A loop methionine stood out in the binding site of the target, a DUF2187 domain-containing protein from Staphylococcus, with side chains from both halves of an antibody Fv gathered around it. All structures and outcomes described here were computed predictions, plausible but untested by experiment.

Target sequence: MKIRDLNIDDYVIVYDIGKGENSEGMTVVGRVIDLIFNDENTNFAEINSMGNLYTITDNNYFDLWSNYIESKT

Starting Fv: VH: QVQLVQSGAEVKKPGSSVKVSCKASGYIFVIDYMHWVRQAPGQGLEWMGEINSLSGNTDYNQRFKGRVTITADESTSTAYMELSSLRSEDTAVYYCARYVFIGNKPSMIWGQGTLVTVSS VL: DIVMTQTPLSLSVTPGQPASISCRSSQSLLRGKNVILLHWYLQKPGQSPQLLIYEASYRASGVPDRFSGSGSGTDFTLKISRVEAEDVGVYYCMQALEKPHTFGQGTKLEIK

Computed backbone of the complex, before any changes:
């Protein structure tokens, strides 16, 4: 899944918020509230999880929430 | 099932400190912040602050700045709220809470509350 | 701090009848074009609060569809289309746009 595949108001699950050398990261589910597409820079999505905002890029592991829920049924 | 279980009621003297624990048990599906909210007897709800479980970053209600310390211990899935220099006005029920997803819908789970009584 | 004002502070309702609770914020709770950071909570007697409505109009998990939220900007309404005995308690609105997060004073709903 790429940032360019997202639309405003999509719900997404992001598996690796804050993952780095000293953290395994955390899973966040939220709604896409902004999308920034750049010609020469990284694409970004802003995710709203009950008022907490997270920025994700194509380096994050994420999927549509609907796909996640469907995979569990 | 995710539950938040808080430490028991406490009786404290003015000028002392209290530390309330909040232990998460069960599978935590979506976790970003643990919030602390208090409620004085017969009164409304008051947000005290929060801790981001990932970064350890805290934000406090300025009303409590300098007296509130919120911490977390990831190895035990336990968050703590410490309130120092207690006054009689700090008598309240203290809650921990965090947002979760239940199925495809957000919800919020709350601890059972911890009564802290400050009396001389 | 954003001030949240609820009206009425107390409400007595005959079972089966509708109820309406208003909440006004001292500034807009809109973030961007379409995110409204206003939540509603119910605290039943002797219980911890529970989330009813998030982002002004969305029902939290397990909340019956007789509860609905509406509003934008600074004016918000919680409606109960048909009040039941289990709906008694204190209702709070809360803003999550800015820290500190702040609650309204509460609206106590009783059965008449």
């Amino acid at each position: 899944m790429k940032i360019r595949d997202l639309n405003i108001d999509d719900y997404v699950i992001v598996y690796d918020i804050g993952k780095g050398e000293n953290s395994e990261g955390m899973t966040v589910v939220g709604r896409v509230i902004d999308l920034i597409f750049n010609d020469e820079n990284t694409n970004f999505a802003e995710i709203n999880s009950m008022g907490n905002l997270y920025t994700i890029t194509d380096n994050n592991y994420f999927d549509l929430w609907s796909n996640y829920i469907e995979s569990k049924t | 099932q995710v539950q938040l279980v808080q430490s028991g009621a406490e009786v404290k003297k003015p000028g002392s400190s209290v530390k309330v624990s909040c232990k998460a048990s069960g599978y935590i599906f979506v976790i970003d912040y643990m919030h602390w909210v208090r409620q004085a007897p017969g009164q409304g709800l008051e947000w005290m602050g929060e801790i981001n479980s990932l970064s350890g970053n805290t934000d406090y209600n300025q009303r409590f700045k300098g007296r509130v310390t919120i911490t977390a211990d990831e190895s035990t899935s336990t968050a703590y709220m410490e309130l120092s220099s207690l006054r009689s006005e700090d008598t309240a029920v203290y809650y921990c809470a965090r947002y979760v997803f239940i199925g495809n819908k957000p919800s919020m789970i709350w601890g059972q509350g911890t009564l802290v009584t400050v009396s001389s | 701090d954003i001030v949240m004002t609820q009206t009425p502070l107390s409400l007595s309702v005959t079972p089966g009848q509708p109820a309406s609770i208003s909440c006004r914020s001292s500034q807009s709770l809109l973030r961007g074009k379409n995110v409204i950071l206003l939540h509603w909570y119910l605290q039943k007697p002797g219980q911890s609060p529970q989330l009813l409505i998030y982002e002004a109009s969305y029902r939290a998990s397990g909340v019956p569809d007789r509860f609905s939220g509406s509003g934008s900007g600074t004016d918000f309404t919680l409606k109960i289309s048909r009040v039941e005995a289990e709906d008694v308690g204190v209702y709070y609105c809360m803003q999550a746009l800015e820290k500190p997060h702040t609650f309204g004073q509460g609206t106590k709903l009783e059965i008449k």

The prefixes H: and L: mark the antibody's heavy and light chains, each numbered sequentially. Target residues, such as that methionine, M50, carry no prefix. Each variant was built on the best design so far, called the parent sequence, and compared with it.

## Variant 1

H:S53→R/H:F101→N was predicted to be deleterious. H:S53 in CDR-H2 had made no consistent contact, whereas H:F101 in CDR-H3 had rested against the hydrophobic V29 and W65. The variant could not be placed reliably on the target. A small polar amide probably suited that patch poorly, though the bulky arginine may also have interfered.

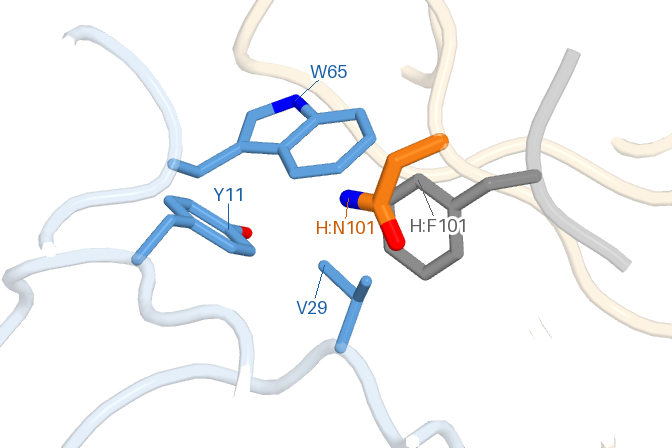
H:F101→N beside Y11, V29 and W65, with the old side chain gray, the new one orange and target residues blue. In every panel, a dashed line is a polar contact in that particular model; some don't hold up in repeat predictions, and the text doesn't count them.

## Variant 2

H:D32→G/L:V35→I scored below the parent sequence. In CDR-H1, H:D32 had touched M26 and hydrogen-bonded to target Y54, while L:V35 in CDR-L1 had lain against I33. No dependable complex emerged. Glycine may have loosened its loop, or the longer isoleucine may have crowded its neighbours.

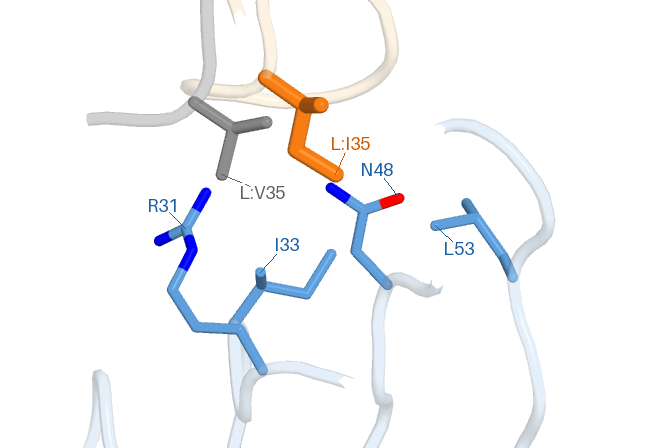
L:V35→I with target R31, I33, N48 and L53.

## Variant 3

H:Y33→Q/H:G103→Y gave a poorer predicted binder. H:Y33 had leaned on N52, and H:G103 had only grazed W65 and I69. The new binding geometry was uncertain, but losing the broad ring against N52 was one plausible cost.

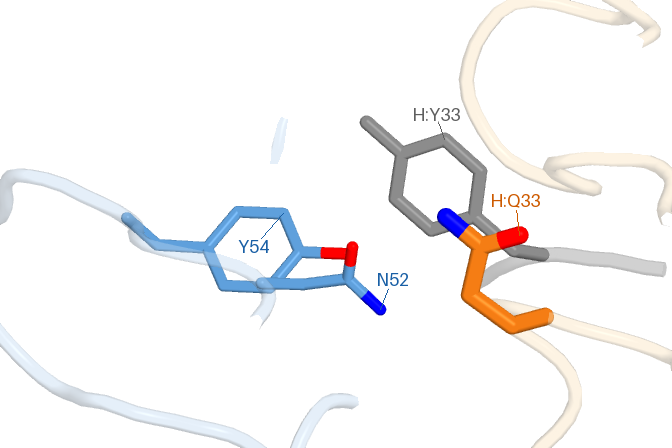
H:Y33→Q near target N52 and Y54.

## Variant 4

H:D32→W/H:Y99→K was predicted to be severely damaging. The substitutions replaced the aspartate beside M26 and target Y54, and the CDR-H3 tyrosine against M50, leaving no convincing arrangement. Tryptophan may have been too large, and charged lysine was probably a poor partner for methionine, whose sulfur interacts favourably with aromatic rings.

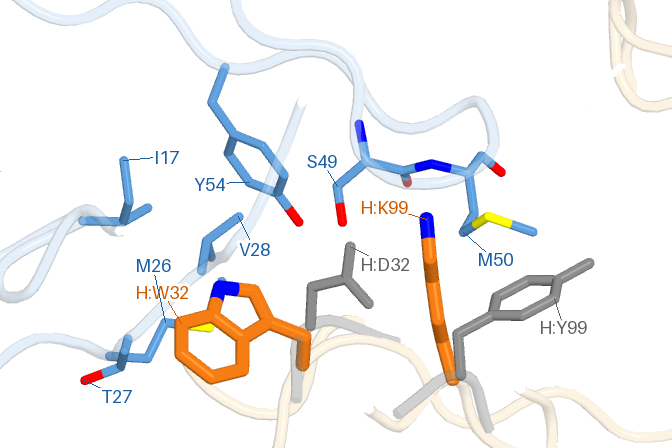
H:D32→W/H:Y99→K laid onto the parent's pose, near target M26, M50 and Y54.

## Variant 5

H:I31→N/H:D32→P scored far above the starting design and became the parent sequence. H:I31 had brushed T27, and the asparagine instead brushed S49 and M50. Proline kept the contact with M26 but gave up the hydrogen bond to target Y54.

Elsewhere, L:N34 gained a hydrogen bond to the I33 backbone and L:Y58 gained one to target R31, while H:F29 lost its packing against W65. Because proline restricts the backbone, it may have shaped CDR-H1 in a way that seated the whole Fv better, although its effect could not be separated from the asparagine's.

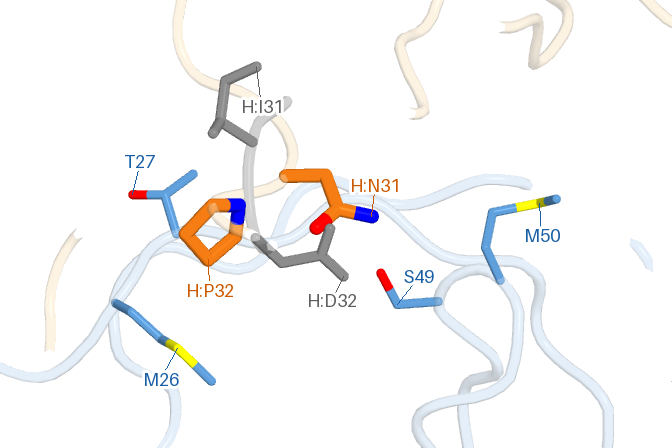
H:I31→N/H:D32→P with M26, T27, S49 and M50, the old binder laid onto the new pose.

## Variant 6

H:F101→Y/L:Y54→W was a much poorer predicted binder. In the parent sequence, H:F101 nestled among Y11, V29 and W65, while the framework residue L:Y54 touched M50 and hydrogen-bonded to Y11. Both replacements were aromatic, yet the model found no reliable fit. The added hydroxyl or the larger indole may have exceeded the available room.

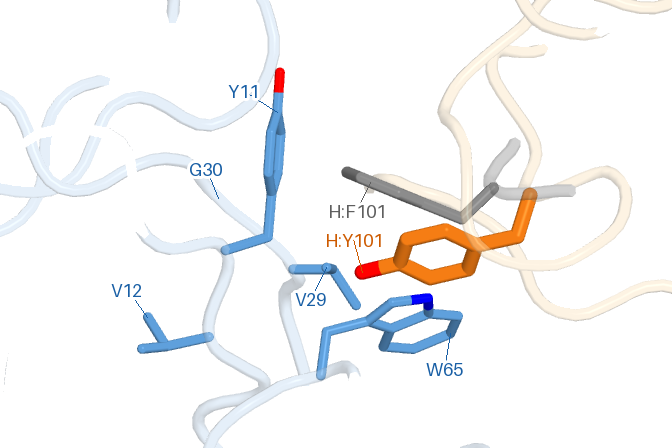
H:F101→Y laid onto the parent's pose, among Y11, V12, V29, G30 and W65.

## Variant 7

The prediction for H:Y99→M/H:F101→I was strongly deleterious. The two rings had covered M50 and the patch formed by Y11, V29 and W65, and their replacements could not be positioned with confidence. Hydrophobicity alone appeared insufficient at one or both positions, perhaps because flexible methionine and β-branched isoleucine fill space differently from flat rings.

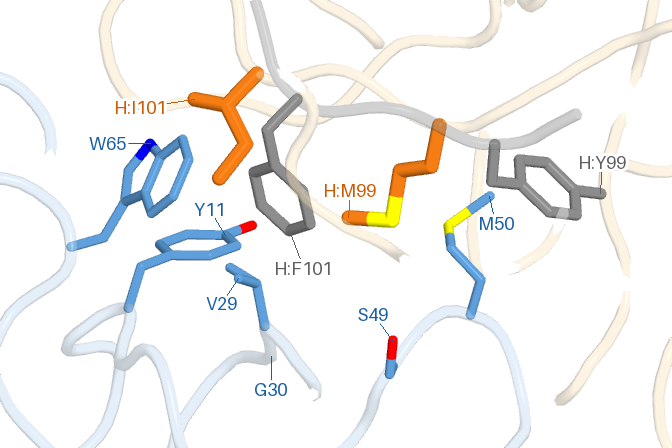
H:Y99→M/H:F101→I with Y11, V29, M50 and W65.

## Variant 8

H:Y99→R/L:R31→K scored far below the parent sequence. H:Y99 had met M50, while L:R31 had hydrogen-bonded to the G51 backbone and lain along L53. No trustworthy structure resulted. Lysine preserved the light-chain charge, so the new charge beside M50 seemed the likelier problem.

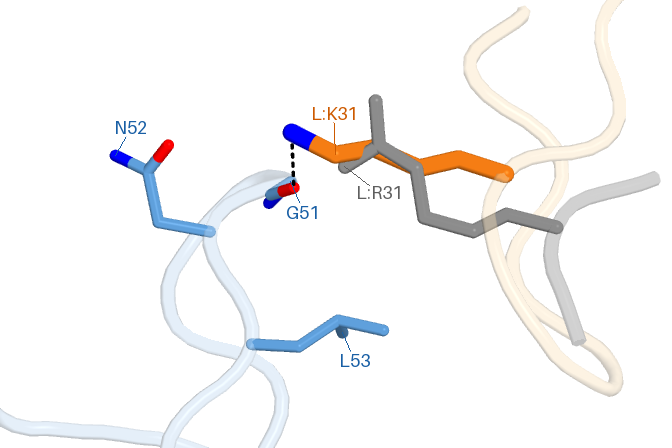
L:R31→K beside G51, N52 and L53.

## Variant 9

H:Y99→G/L:Y58→P was predicted to be highly damaging. It removed one ring from M50 and another from target R31, which L:Y58 in CDR-L2 had held through packing and a hydrogen bond. The binding mode was left unresolved. Besides shedding those contacts, glycine and proline could each have altered the shape of a loop.

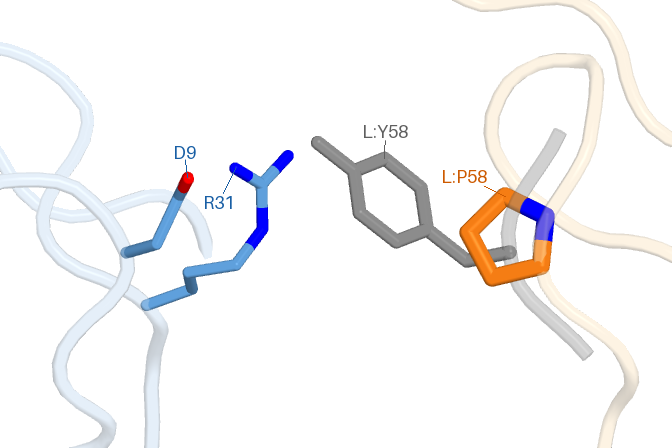
L:Y58→P near target D9 and R31.

## Variant 10

H:N31→Y/H:P32→V produced a far poorer predicted binder. Tyrosine pressed against S49 and M50, which asparagine had only skimmed. Valine, however, lost proline's contact with M26 and scarcely reached T27, and the bond from L:N34 to the I33 backbone disappeared. The added packing apparently did not offset these losses, consistent with a structural role for proline.

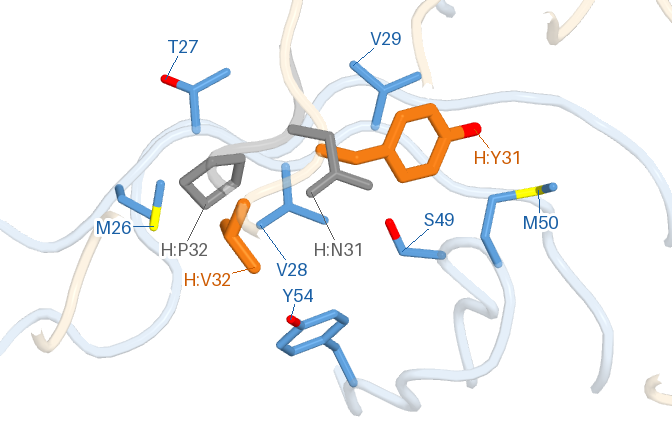
H:N31→Y/H:P32→V with M26, T27, S49 and M50.

## Variant 11

H:F101→L/L:Y54→K was predicted to be strongly deleterious. Leucine offered a smaller, still nonpolar side chain where phenylalanine had met Y11, V29 and W65. Lysine replaced the tyrosine that had bridged Y11 and M50. That was the more drastic chemical change, but without a credible complex the cause remained uncertain.

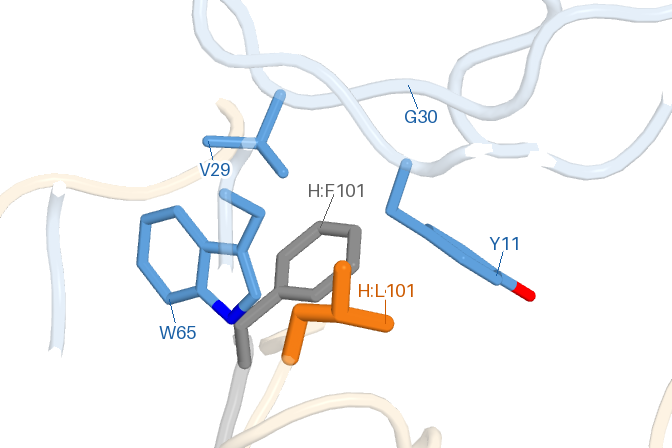
H:F101→L among Y11, V29, G30 and W65.

## Variant 12

With H:F101→I/L:E55→K, the design scored far below the parent sequence. L:E55 had formed a salt bridge with target R31 and a hydrogen bond to N48. The variant had no well-defined placement, but reversing that charge would be expected to repel the arginine. Isoleucine may also have fitted poorly in the phenylalanine's place.

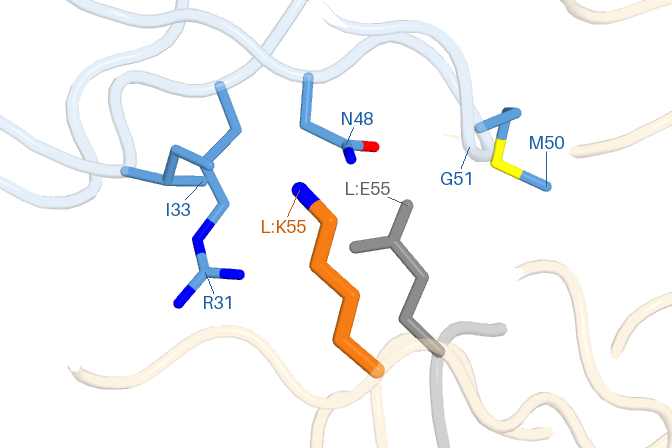
L:E55→K near target R31, I33, N48 and M50.

## Variant 13

H:V30→N/L:R31→K was a poorer predicted binder. H:V30 had lightly touched T27, V28 and V29, whereas asparagine packed against V29 and shared a backbone-to-backbone hydrogen bond with it. Lysine retained arginine's contacts with G51 and L53. The contacts did not explain the decline.

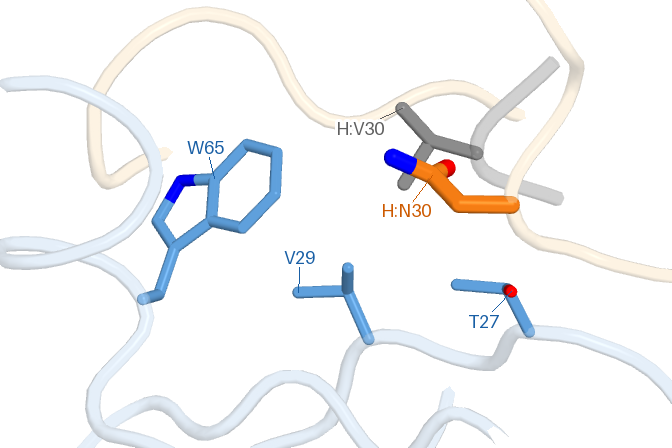
H:V30→N beside T27, V29 and W65.

## Variant 14

H:L54→P/H:G103→Y was predicted to be beneficial, and both substitutions were carried forward. Proline in CDR-H2 touched M26 more lightly than leucine had. Tyrosine kept the hydrogen bond that glycine's backbone had made to W65, while L:N34 lost its bond to I33.

No new contact accounted for the gain, although stiffer loops might have contributed. H:G103→Y had also appeared in variant 3, suggesting that the loss there came from H:Y33→Q or depended on the earlier background.

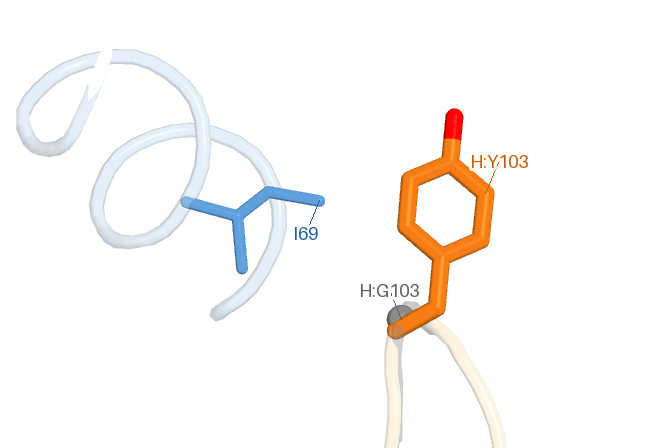
H:G103→Y near I69.

## Variant 15

H:P106→N/L:R31→K was a better predicted binder and became the parent sequence. Asparagine in CDR-H3 stayed against M50 but lost proline's contact with Y11. Lysine again bonded to the G51 backbone and lay along L53. Elsewhere, H:I28 lost its packing against W65, and H:V30 lost both packing and a backbone hydrogen bond with S49.

These changes offered no clear reason for the improvement. They did show that L:K31 could be accommodated, which made its companion substitutions the likelier culprits in variants 8 and 13.

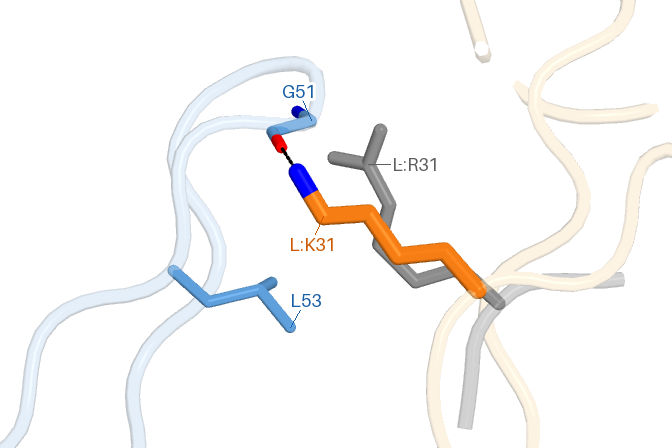
L:R31→K with G51 and L53.

## Variant 16

H:F101→L/L:Y58→R was predicted to be neutral, and the parent sequence was retained. Leucine maintained the packing against Y11, V29 and W65. Arginine touched target R31 but exchanged tyrosine's hydrogen bond for a close approach of like charges. H:V30 gained packing against W65, and the backbones of H:Y103 and H:N104 gained hydrogen bonds to W65 and Y11 respectively, while H:N104 lost its bond to W65.

Gains and losses may have cancelled. Leucine's acceptance here pointed to L:Y54→K as the main cost in variant 11, though the backgrounds differed.

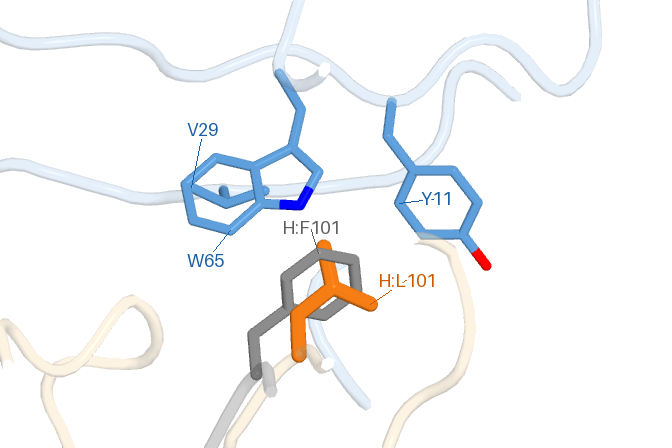
H:F101→L against Y11, V29 and W65.

## What the predictions favoured

The best design was variant 15, a far better predicted binder than the start. It carried H:I31→N/H:D32→P, H:L54→P/H:G103→Y and H:P106→N/L:R31→K.

Final Fv: VH: QVQLVQSGAEVKKPGSSVKVSCKASGYIFVNPYMHWVRQAPGQGLEWMGEINSPSGNTDYNQRFKGRVTITADESTSTAYMELSSLRSEDTAVYYCARYVFIYNKNSMIWGQGTLVTVSS VL: DIVMTQTPLSLSVTPGQPASISCRSSQSLLKGKNVILLHWYLQKPGQSPQLLIYEASYRASGVPDRFSGSGSGTDFTLKISRVEAEDVGVYYCMQALEKPHTFGQGTKLEIK

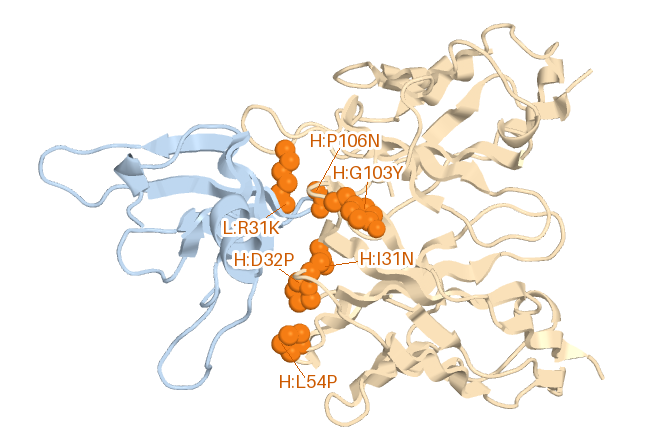
The whole final complex, with the target pale blue, the binder pale orange and side chains that differ from the start shown as orange spheres.

Because substitutions came in pairs, preferences at single positions remained inferences. The predictions favoured an uncharged, largely aromatic surround for M50, supplied by H:Y99, L:Y54 and H:N106. The patch of Y11, V29 and W65 suited H:F101, with leucine tolerated in one setting. On the helical part of the site, H:F29 packed against W65 and Y68, supported by hydrogen bonds from H:N104 and H:Y27. Proline was favoured beside M26, as H:P32 and H:P54, while H:Y33 covered N52 and H:V30 paired with the V29 backbone.

In the light chain, the predictions favoured complementary polar groups: acidic L:E55 facing target R31 and N48, L:Y58 hydrogen-bonded to the same arginine, and basic L:K33 opposite D34. Either L:R31 or L:K31 provided a long hydrogen-bond donor for the G51 backbone.

The predictions argued against replacing the tyrosines around M50, especially with positive charges, and against reversing the charge of L:E55. They also disfavoured giving up H:P32 or putting a polar or β-branched side chain in place of H:F101.